Target, a bacterial archease domain-containing protein: MKDYDSPHWEHFEHMADIGVRGFGATPEEAFAQAALALSAVICDPASVREMEKVEVECEAADLELALADWLNALIYEMAVRHMVFGRFQVDIAGGRLKGIAWGEPLDPLRHRPAVEIKGATYTELEVEREAGGRWRAQCVVDV

Starting binder, a 63-residue minibinder: MRRRDDSEEYKVFFTMFRIRMALKLILRIAEEDGNDELAEKLEEAIDILDDIKEEFIEKYFYN

Structure prediction before any mutation:
């Protein structure tokens, strides 16, 4: 059985939309896992080659707003660059979030994208430290 | 969002996504209240905002 404190992600149902949820020992790990959950809405993250690096930055004074901004920045970069991402790193310090996403140009035949994500929402937007000490970062994204 | 947040374009797109989040929240409130006229206007506004974002991205950015 895997250690439940280990970073991981999952989806959760919310009507016609999809919830993304990441877990980790730190908010940074939970954010990275939430981003992986976001990519998994579009395609299998394991199918994404780490060919190019994209850097993003946003305010992190409020962790829940920082999560929304993080996911929205990724949604924006995927649209502008026509890319998908499969690996993520997040650093939160000094009231700022600095993120890195690795991926490649979207290939409709290999990635077989399921949907386009229109944006993060306030629905189920939460960043919390759970009773067992792990962090959970989640929100519903509009598809 | 090619760069850190010292670009006006980057700040504008963050703002547009936040506006979208607010409109979606107000739409849910209008639906819960049974205010169909307001809900319809909000759905239209969200659609227009999405069209503007897509058109602006296509016209002003390389990919």
């Amino acid at each position: 059985m895997k250690d439940y404190d280990s970073p991981h992600w999952e989806h959760f149902e919310h009507m016609a939309d999809i919830g993304v949820r990441g877990f980790g020992a730190t908010p940074e790990e939970a954010f990275a896992q939430a981003a992986l959950a976001l990519s998994a809405v579009i395609c299998d993250p394991a199918s994404v080659r780490e060919m190019e690096k994209v850097e993003v930055e946003c305010e992190a004074a409020d962790l829940e707003l920082a999560l929304a901004d993080w996911l929205n920045a990724l949604i924006y970069e995927m649209a502008v660059r026509h890319m998908v991402f499969g690996r993520f790193q997040v650093d939160i310090a000094g009231g700022r979030l600095k993120g890195i996403a690795w991926g490649e140009p979207l290939d409709p035949l290999r990635h077989r994208p399921a949907v386009e994500i229109k944006g993060a929402t306030y629905t189920e937007l939460e960043v919390e430290r759970e009773a067992g000490g792990r962090w959970r970062a989640q929100c519903v994204v509009d598809v | 969002m090619r760069r850190r947040d010292d670009s006006e374009e980057y700040k504008v797109f963050f703002t547009m996504f936040r506006i979208r989040m607010a409109l979606k929240l107000i739409l849910r409130i209008a639906e819960e209240d049974g205010n169909d006229e307001l809900a319809e206007k909000l759905e239209e506004a969200i659609d227009i905002l999405d069209d503007i974002k897509e058109e602006f991205i296509e016209k002003y950015f390389y990919n």

The site spans a target helix carrying Asp69, Asn72, Tyr76 and Val80, the neighbouring stretch from Lys118 to Thr123, and Asp142 on a strand. The binder's first helix supplies most of the contacts, while its second meets the target around Val80. All structures and binding effects described here, however plausible, are computed rather than measured. Mutations are always in the binder, and each round is compared with the parent sequence, the best design so far.

## Round 1: Ala22Ser

Ala22, on the first helix, only grazes target Tyr122. With serine there, the design scores level with the parent sequence, which is retained. The contact stays marginal, and a new hydrogen bond from binder Tyr10 to target Glu77 brings no evident benefit.

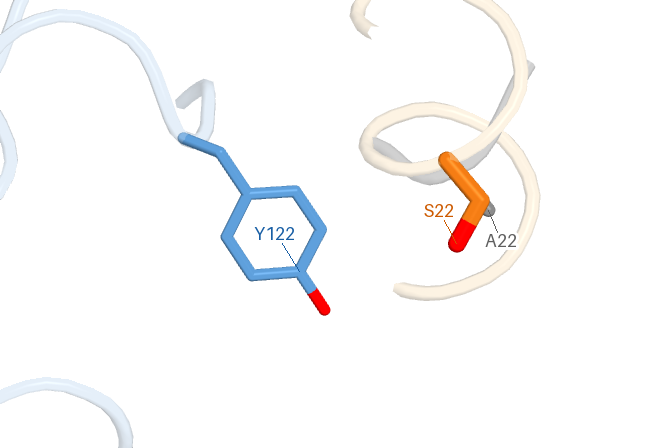
Ala22Ser beside target Tyr122, with the old side chain in gray, the new one in orange and target residues in blue. In every panel, a dashed line is a polar contact in that particular model; the text counts only contacts that most of the models share.

## Round 2: Phe14Lys + Tyr62Trp

Phe14, on the first helix, lies against target Cys58, Asp69 and Ala73, while Tyr62, in the terminal loop, brushes target Val80. Predicted affinity rises, and both mutations are carried forward. Lys14 forms a salt bridge with target Asp69, and Trp62 rests on target His82. A cation plausibly suits the acidic patch better than a phenyl ring, but either mutation could supply the gain.

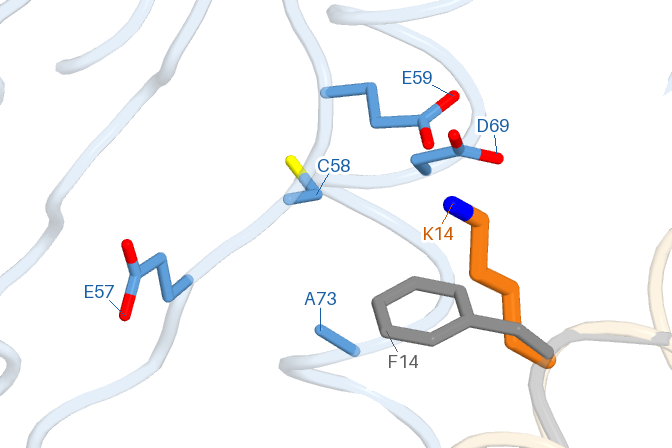
Phe14Lys near target Cys58, Asp69 and Ala73.

## Round 3: Arg20Lys + Lys24Arg

Both original first-helix residues form salt bridges with target Asp142, and Arg20 also packs against it and target Lys118. The variant scores far below the parent sequence and is dropped. Both bridges survive, Lys20 hydrogen-bonds to the target's Lys118 backbone, and Arg24 also reaches target Asp17. The cost may lie in losing Arg20's packing, or in repulsion as binder Asp50 and Glu54 approach target Asp142 and Glu116, respectively.

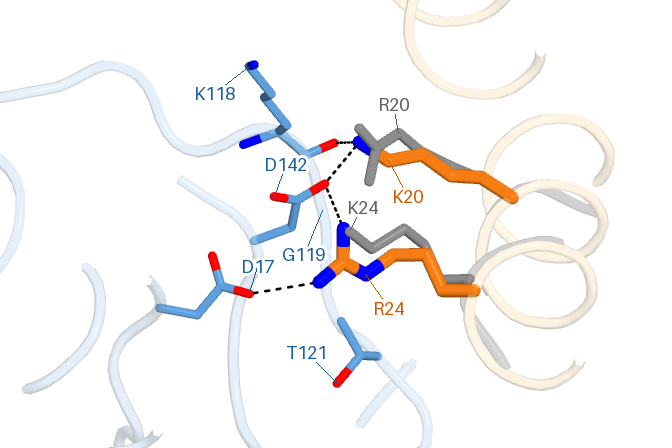
Arg20Lys + Lys24Arg near target Asp17, Lys118 and Asp142.

## Round 4: Tyr10Arg

Tyr10, on the first helix, contacts target Ala73 and Tyr76. The arginine variant is predicted to bind better and becomes the parent sequence. Arg10 still lies along Tyr76 and adds a salt bridge to target Glu77, which apparently outweighs the nearby positive charge of target Arg81.

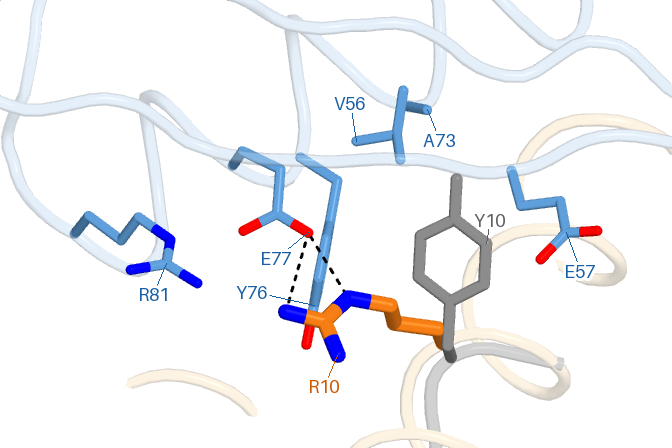
Tyr10Arg with target Ala73, Tyr76, Glu77 and Arg81.

## Round 5: Arg20Pro + Phe61Ile

Arg20 engages target Lys118 and Asp142, and Phe61, on the second helix, covers target Tyr76 and Val80. Predicted affinity falls sharply, and the pair is discarded. The binder cannot be placed reliably on the target. Proline probably disrupts the helix as well as removing a salt bridge, though isoleucine's share is unknown.

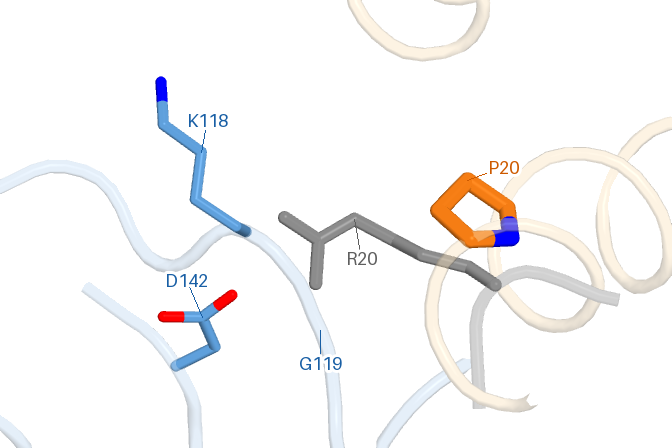
Arg20Pro, laid onto the parent sequence's pose, near target Lys118, Gly119 and Asp142.

## Round 6: Arg28Val

Arg28, on the first helix, makes only glancing contact with target Thr123. Predicted affinity is essentially unchanged, so arginine stays. Valine is similarly peripheral, and binder Trp62 loses its packing against target His82 without apparent cost.

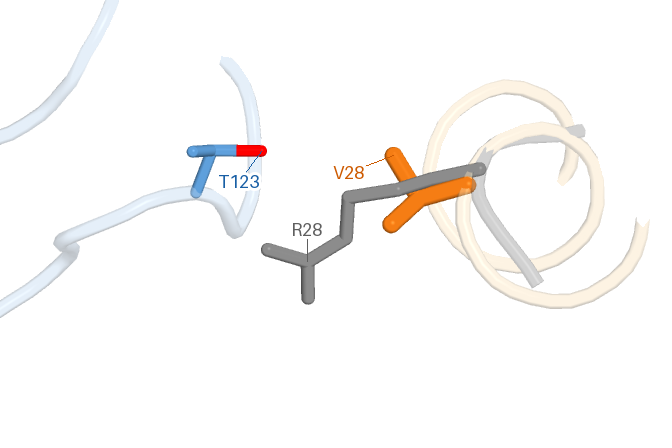
Arg28Val beside target Thr123.

## Round 7: Met21Gln

Met21, on the first helix, nestles among target Ala68, Ala120, Thr121 and Tyr122. The variant is predicted to bind much worse and is set aside. Gln21 keeps the Tyr122 contact and hydrogen-bonds to the Ala120 backbone, but the other packing disappears, as do the bridges from binder Lys14 and Arg18 to target Asp69. A polar amide seems a poor substitute for a hydrophobic side chain in this pocket.

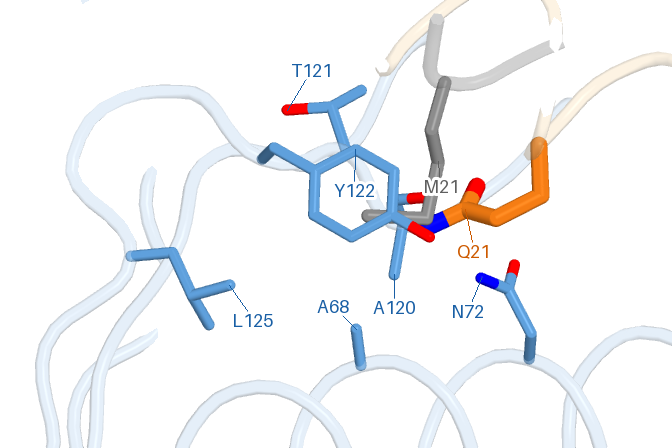
Met21Gln among target Ala68, Ala120, Thr121 and Tyr122.

## Round 8: Ala45Ser

Ala45, on the second helix, has no lasting contact with the target. The mutation scores on a par with the parent sequence and is not kept, with serine equally uninvolved in the interface.

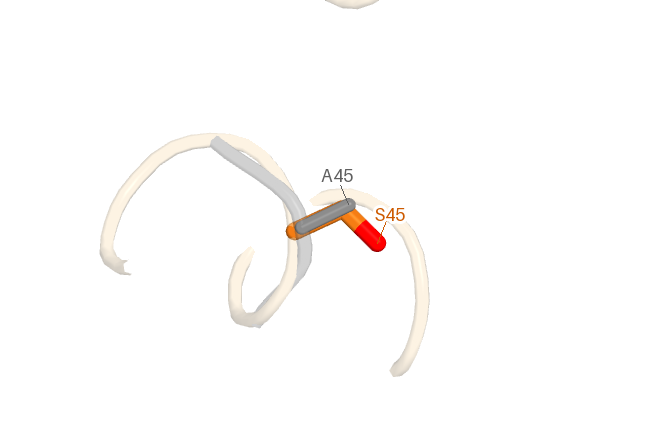
Ala45Ser, with no target residue close enough to draw.

## Round 9: Phe17Met + Arg18Gln

On the first helix, Phe17 sits against target Asn72, Ile75, Tyr76 and Gly119, while Arg18 touches target Leu65 and pairs with target Asp69. Predicted affinity falls, and neither mutation is kept. Met17 retains only Asn72, and Gln18 scarcely reaches Asp69. Reduced packing and the lost salt bridge could each contribute.

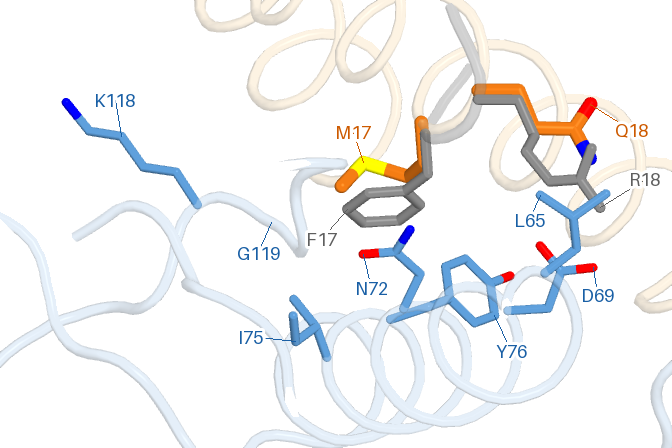
Phe17Met + Arg18Gln near target Leu65, Asp69, Asn72, Ile75 and Tyr76.

## Round 10: Glu54Asp

Glu54, on the second helix, makes no consistent target contact. The variant is predicted to bind about as well, and the parent sequence stands. Asp54 lies near target Glu116, but any repulsion appears minor.

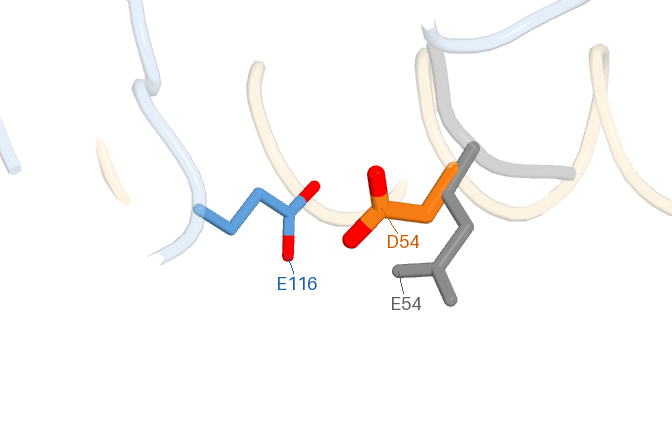
Glu54Asp near target Glu116.

## Round 11: Arg10Leu + Leu25Arg

Arg10 lies along target Tyr76 and pairs with target Glu77, while Leu25, on the first helix, leans on target Tyr122. This combination scores far below the parent sequence and is dropped. Both tyrosine contacts persist, but the Glu77 bridge is gone, along with that between binder Lys14 and target Asp69. Lost charge pairing is a likely cause, though the two mutations' effects cannot be separated.

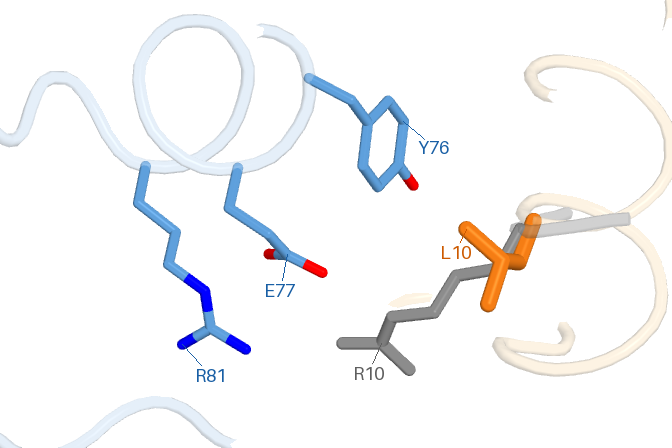
Arg10Leu with target Tyr76, Glu77 and Arg81.

## Round 12: Arg28His

Arg28 just skims target Thr123. Histidine leaves predicted affinity about where it was and is not adopted. It makes no persistent target contact, again suggesting that this position contributes little.

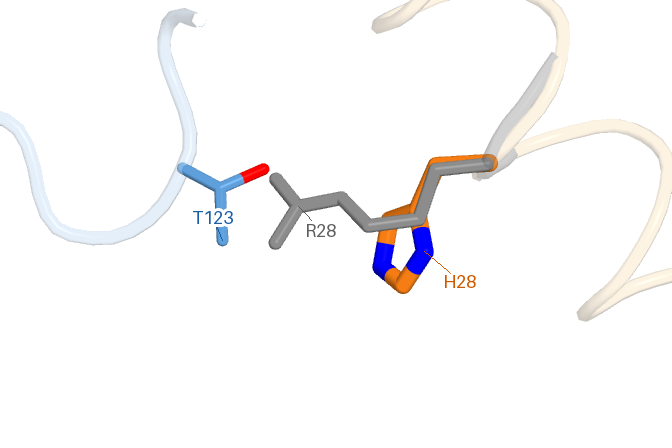
Arg28His near target Thr123.

## Round 13: Met21Arg + Phe61Arg

Met21 occupies the pocket between target Ala68 and Tyr122, and Phe61 meets target Tyr76 and Val80. The variant is predicted to bind far worse and is discarded. No reliable binding arrangement emerges, plausibly because charges now face two largely hydrophobic patches.

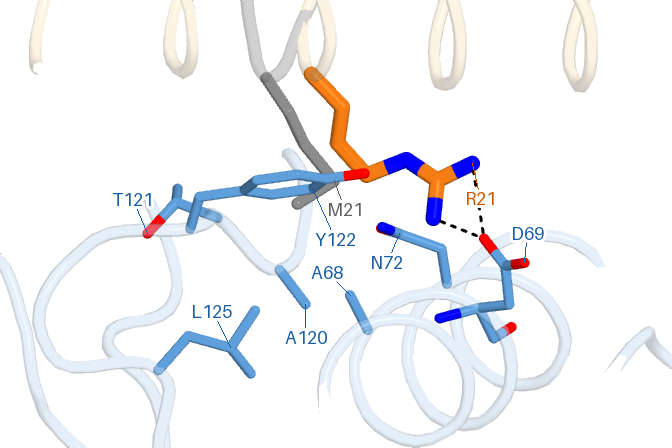
Met21Arg among target Ala68, Asp69, Ala120 and Tyr122.

## Round 14: Phe17Trp + Leu25Arg

Phe17 fits against target Asn72, Ile75, Tyr76 and Gly119, and Leu25 against target Tyr122. Predicted affinity falls steeply, so the parent sequence stays. Arg25 still meets Tyr122, but Trp17 keeps only Asn72 and Ile75. Both bridges to target Asp69 vanish, and binder Met21 leaves target Ala68. The larger ring may displace the helix, although Leu25Arg, shared with round 11, could also be responsible.

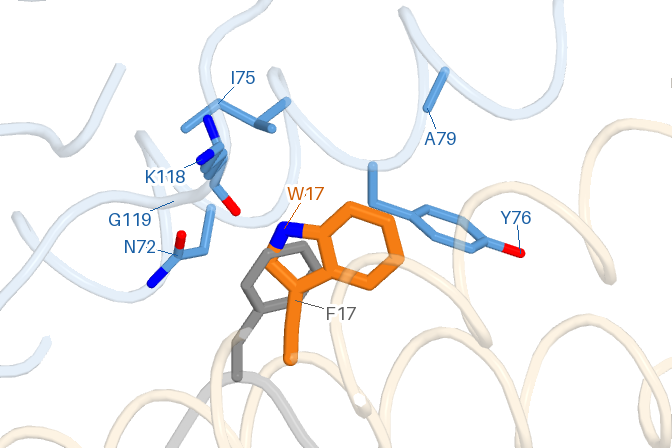
Phe17Trp near target Asn72, Ile75, Tyr76 and Gly119.

## Round 15: Glu43Arg

Glu43, on the second helix, has no regular partner on the target. The charge reversal scores about the same and is not carried forward. Arginine finds no partner either, which probably explains the result.

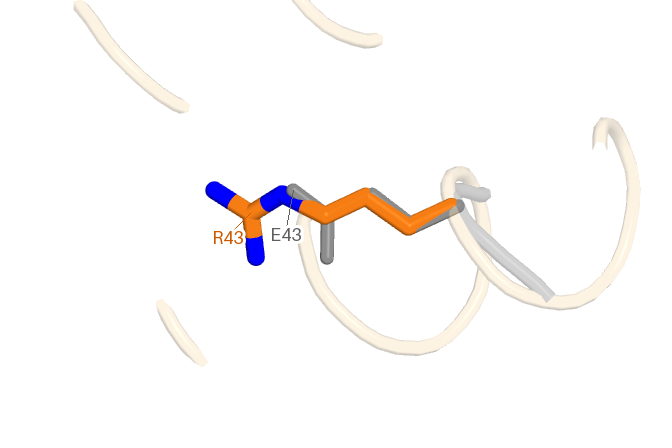
Glu43Arg, with no target residue near enough to show.

## Round 16: Lys24Arg

Lys24 forms a salt bridge with target Asp142. Predicted affinity holds steady, and lysine is retained. Arg24 keeps the bridge, packs against Asp142 and adds a bridge to target Asp17, so extra contacts need not bring a gain. This points to Arg20Lys, alone or in combination, as the liability in round 3.

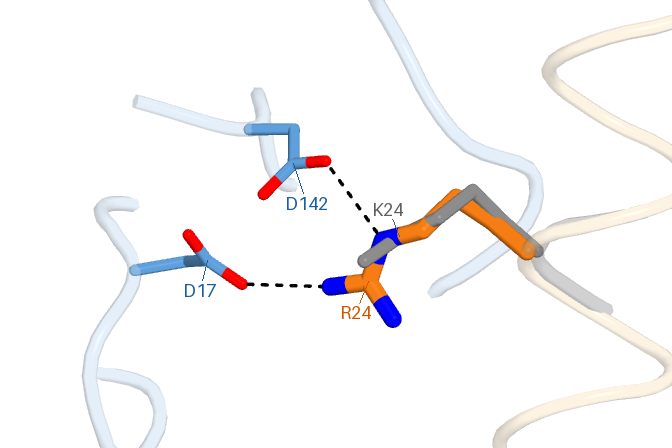
Lys24Arg with target Asp17 and Asp142.

## Round 17: Glu9Asn + Phe61Leu

Glu9, on the first helix, lightly touches target Tyr76, and Phe61 rests on both Tyr76 and target Val80. The pair scores above the parent sequence and replaces it. Asn9 remains marginal, and Leu61 keeps both partners. These contacts do not explain the gain, and neither mutation can be credited alone.

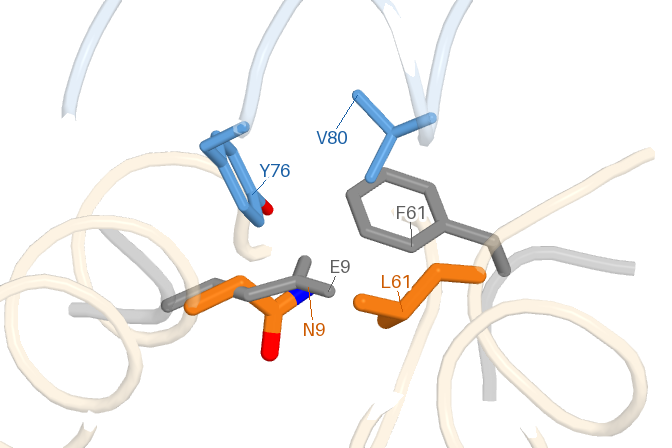
Glu9Asn + Phe61Leu near target Tyr76 and Val80.

## Round 18: Ala22Tyr

Ala22 hardly contacts target Tyr122. With tyrosine, the design is predicted to bind worse, so alanine stays. Tyr22 packs against Tyr122 and hydrogen-bonds to it, but binder Ile57 loses its packing with target Ala79. Since serine is tolerated here, the added bulk may be shifting the binder.

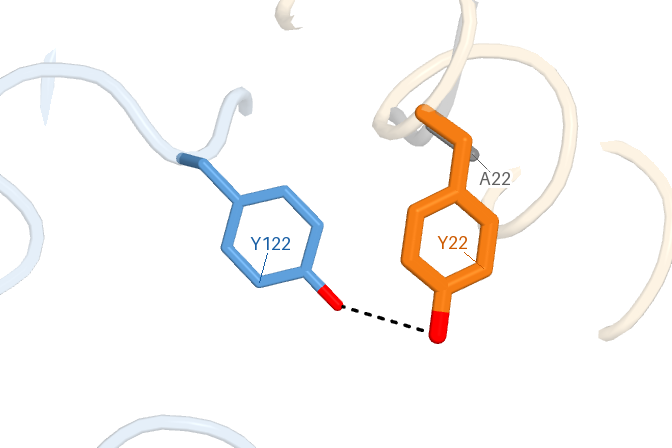
Ala22Tyr beside target Tyr122.

## The resulting design

The best design comes from round 17. It carries Glu9Asn + Tyr10Arg + Phe14Lys + Phe61Leu + Tyr62Trp and scores far above the starting binder, with a confidently predicted interface.

Final sequence: MRRRDDSENRKVFKTMFRIRMALKLILRIAEEDGNDELAEKLEEAIDILDDIKEEFIEKYLWN

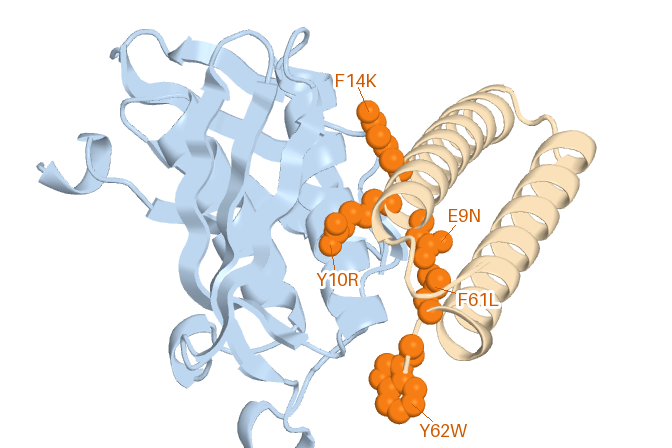
The final complex, with the target in pale blue, the binder in pale orange and side chains that differ from the start as orange spheres.

## What this target wants

The predictions favor a hydrophobic centre flanked by positive charges. At the centre, binder Phe17 lies against target Asn72, Ile75 and Tyr76, and binder Met21 fills the pocket by target Ala68 and Tyr122. Binder Phe13 and Leu25 extend this surface, while Ile57 and Leu61 cover target Val80 and Trp62 meets target His82.

Around it, the favored binder residues are basic: Arg10 for target Glu77, Lys14 and Arg18 for target Asp69, and Arg20 and Lys24 for target Asp142. Position 20 appears to prefer arginine, whereas 24 accepts lysine or arginine. The mutations tried at binder positions 28, 43, 45 and 54 make little difference.

The predictions disfavor polar glutamine at binder position 21 and bulky tyrosine at 22. Evidence from paired mutations, which is less certain, also argues against replacing Phe17, proline at 20, and arginine at 21, 25 or 61. Salt bridges to target Asp69 look worth preserving, since every variant seen to lose one is predicted to bind worse.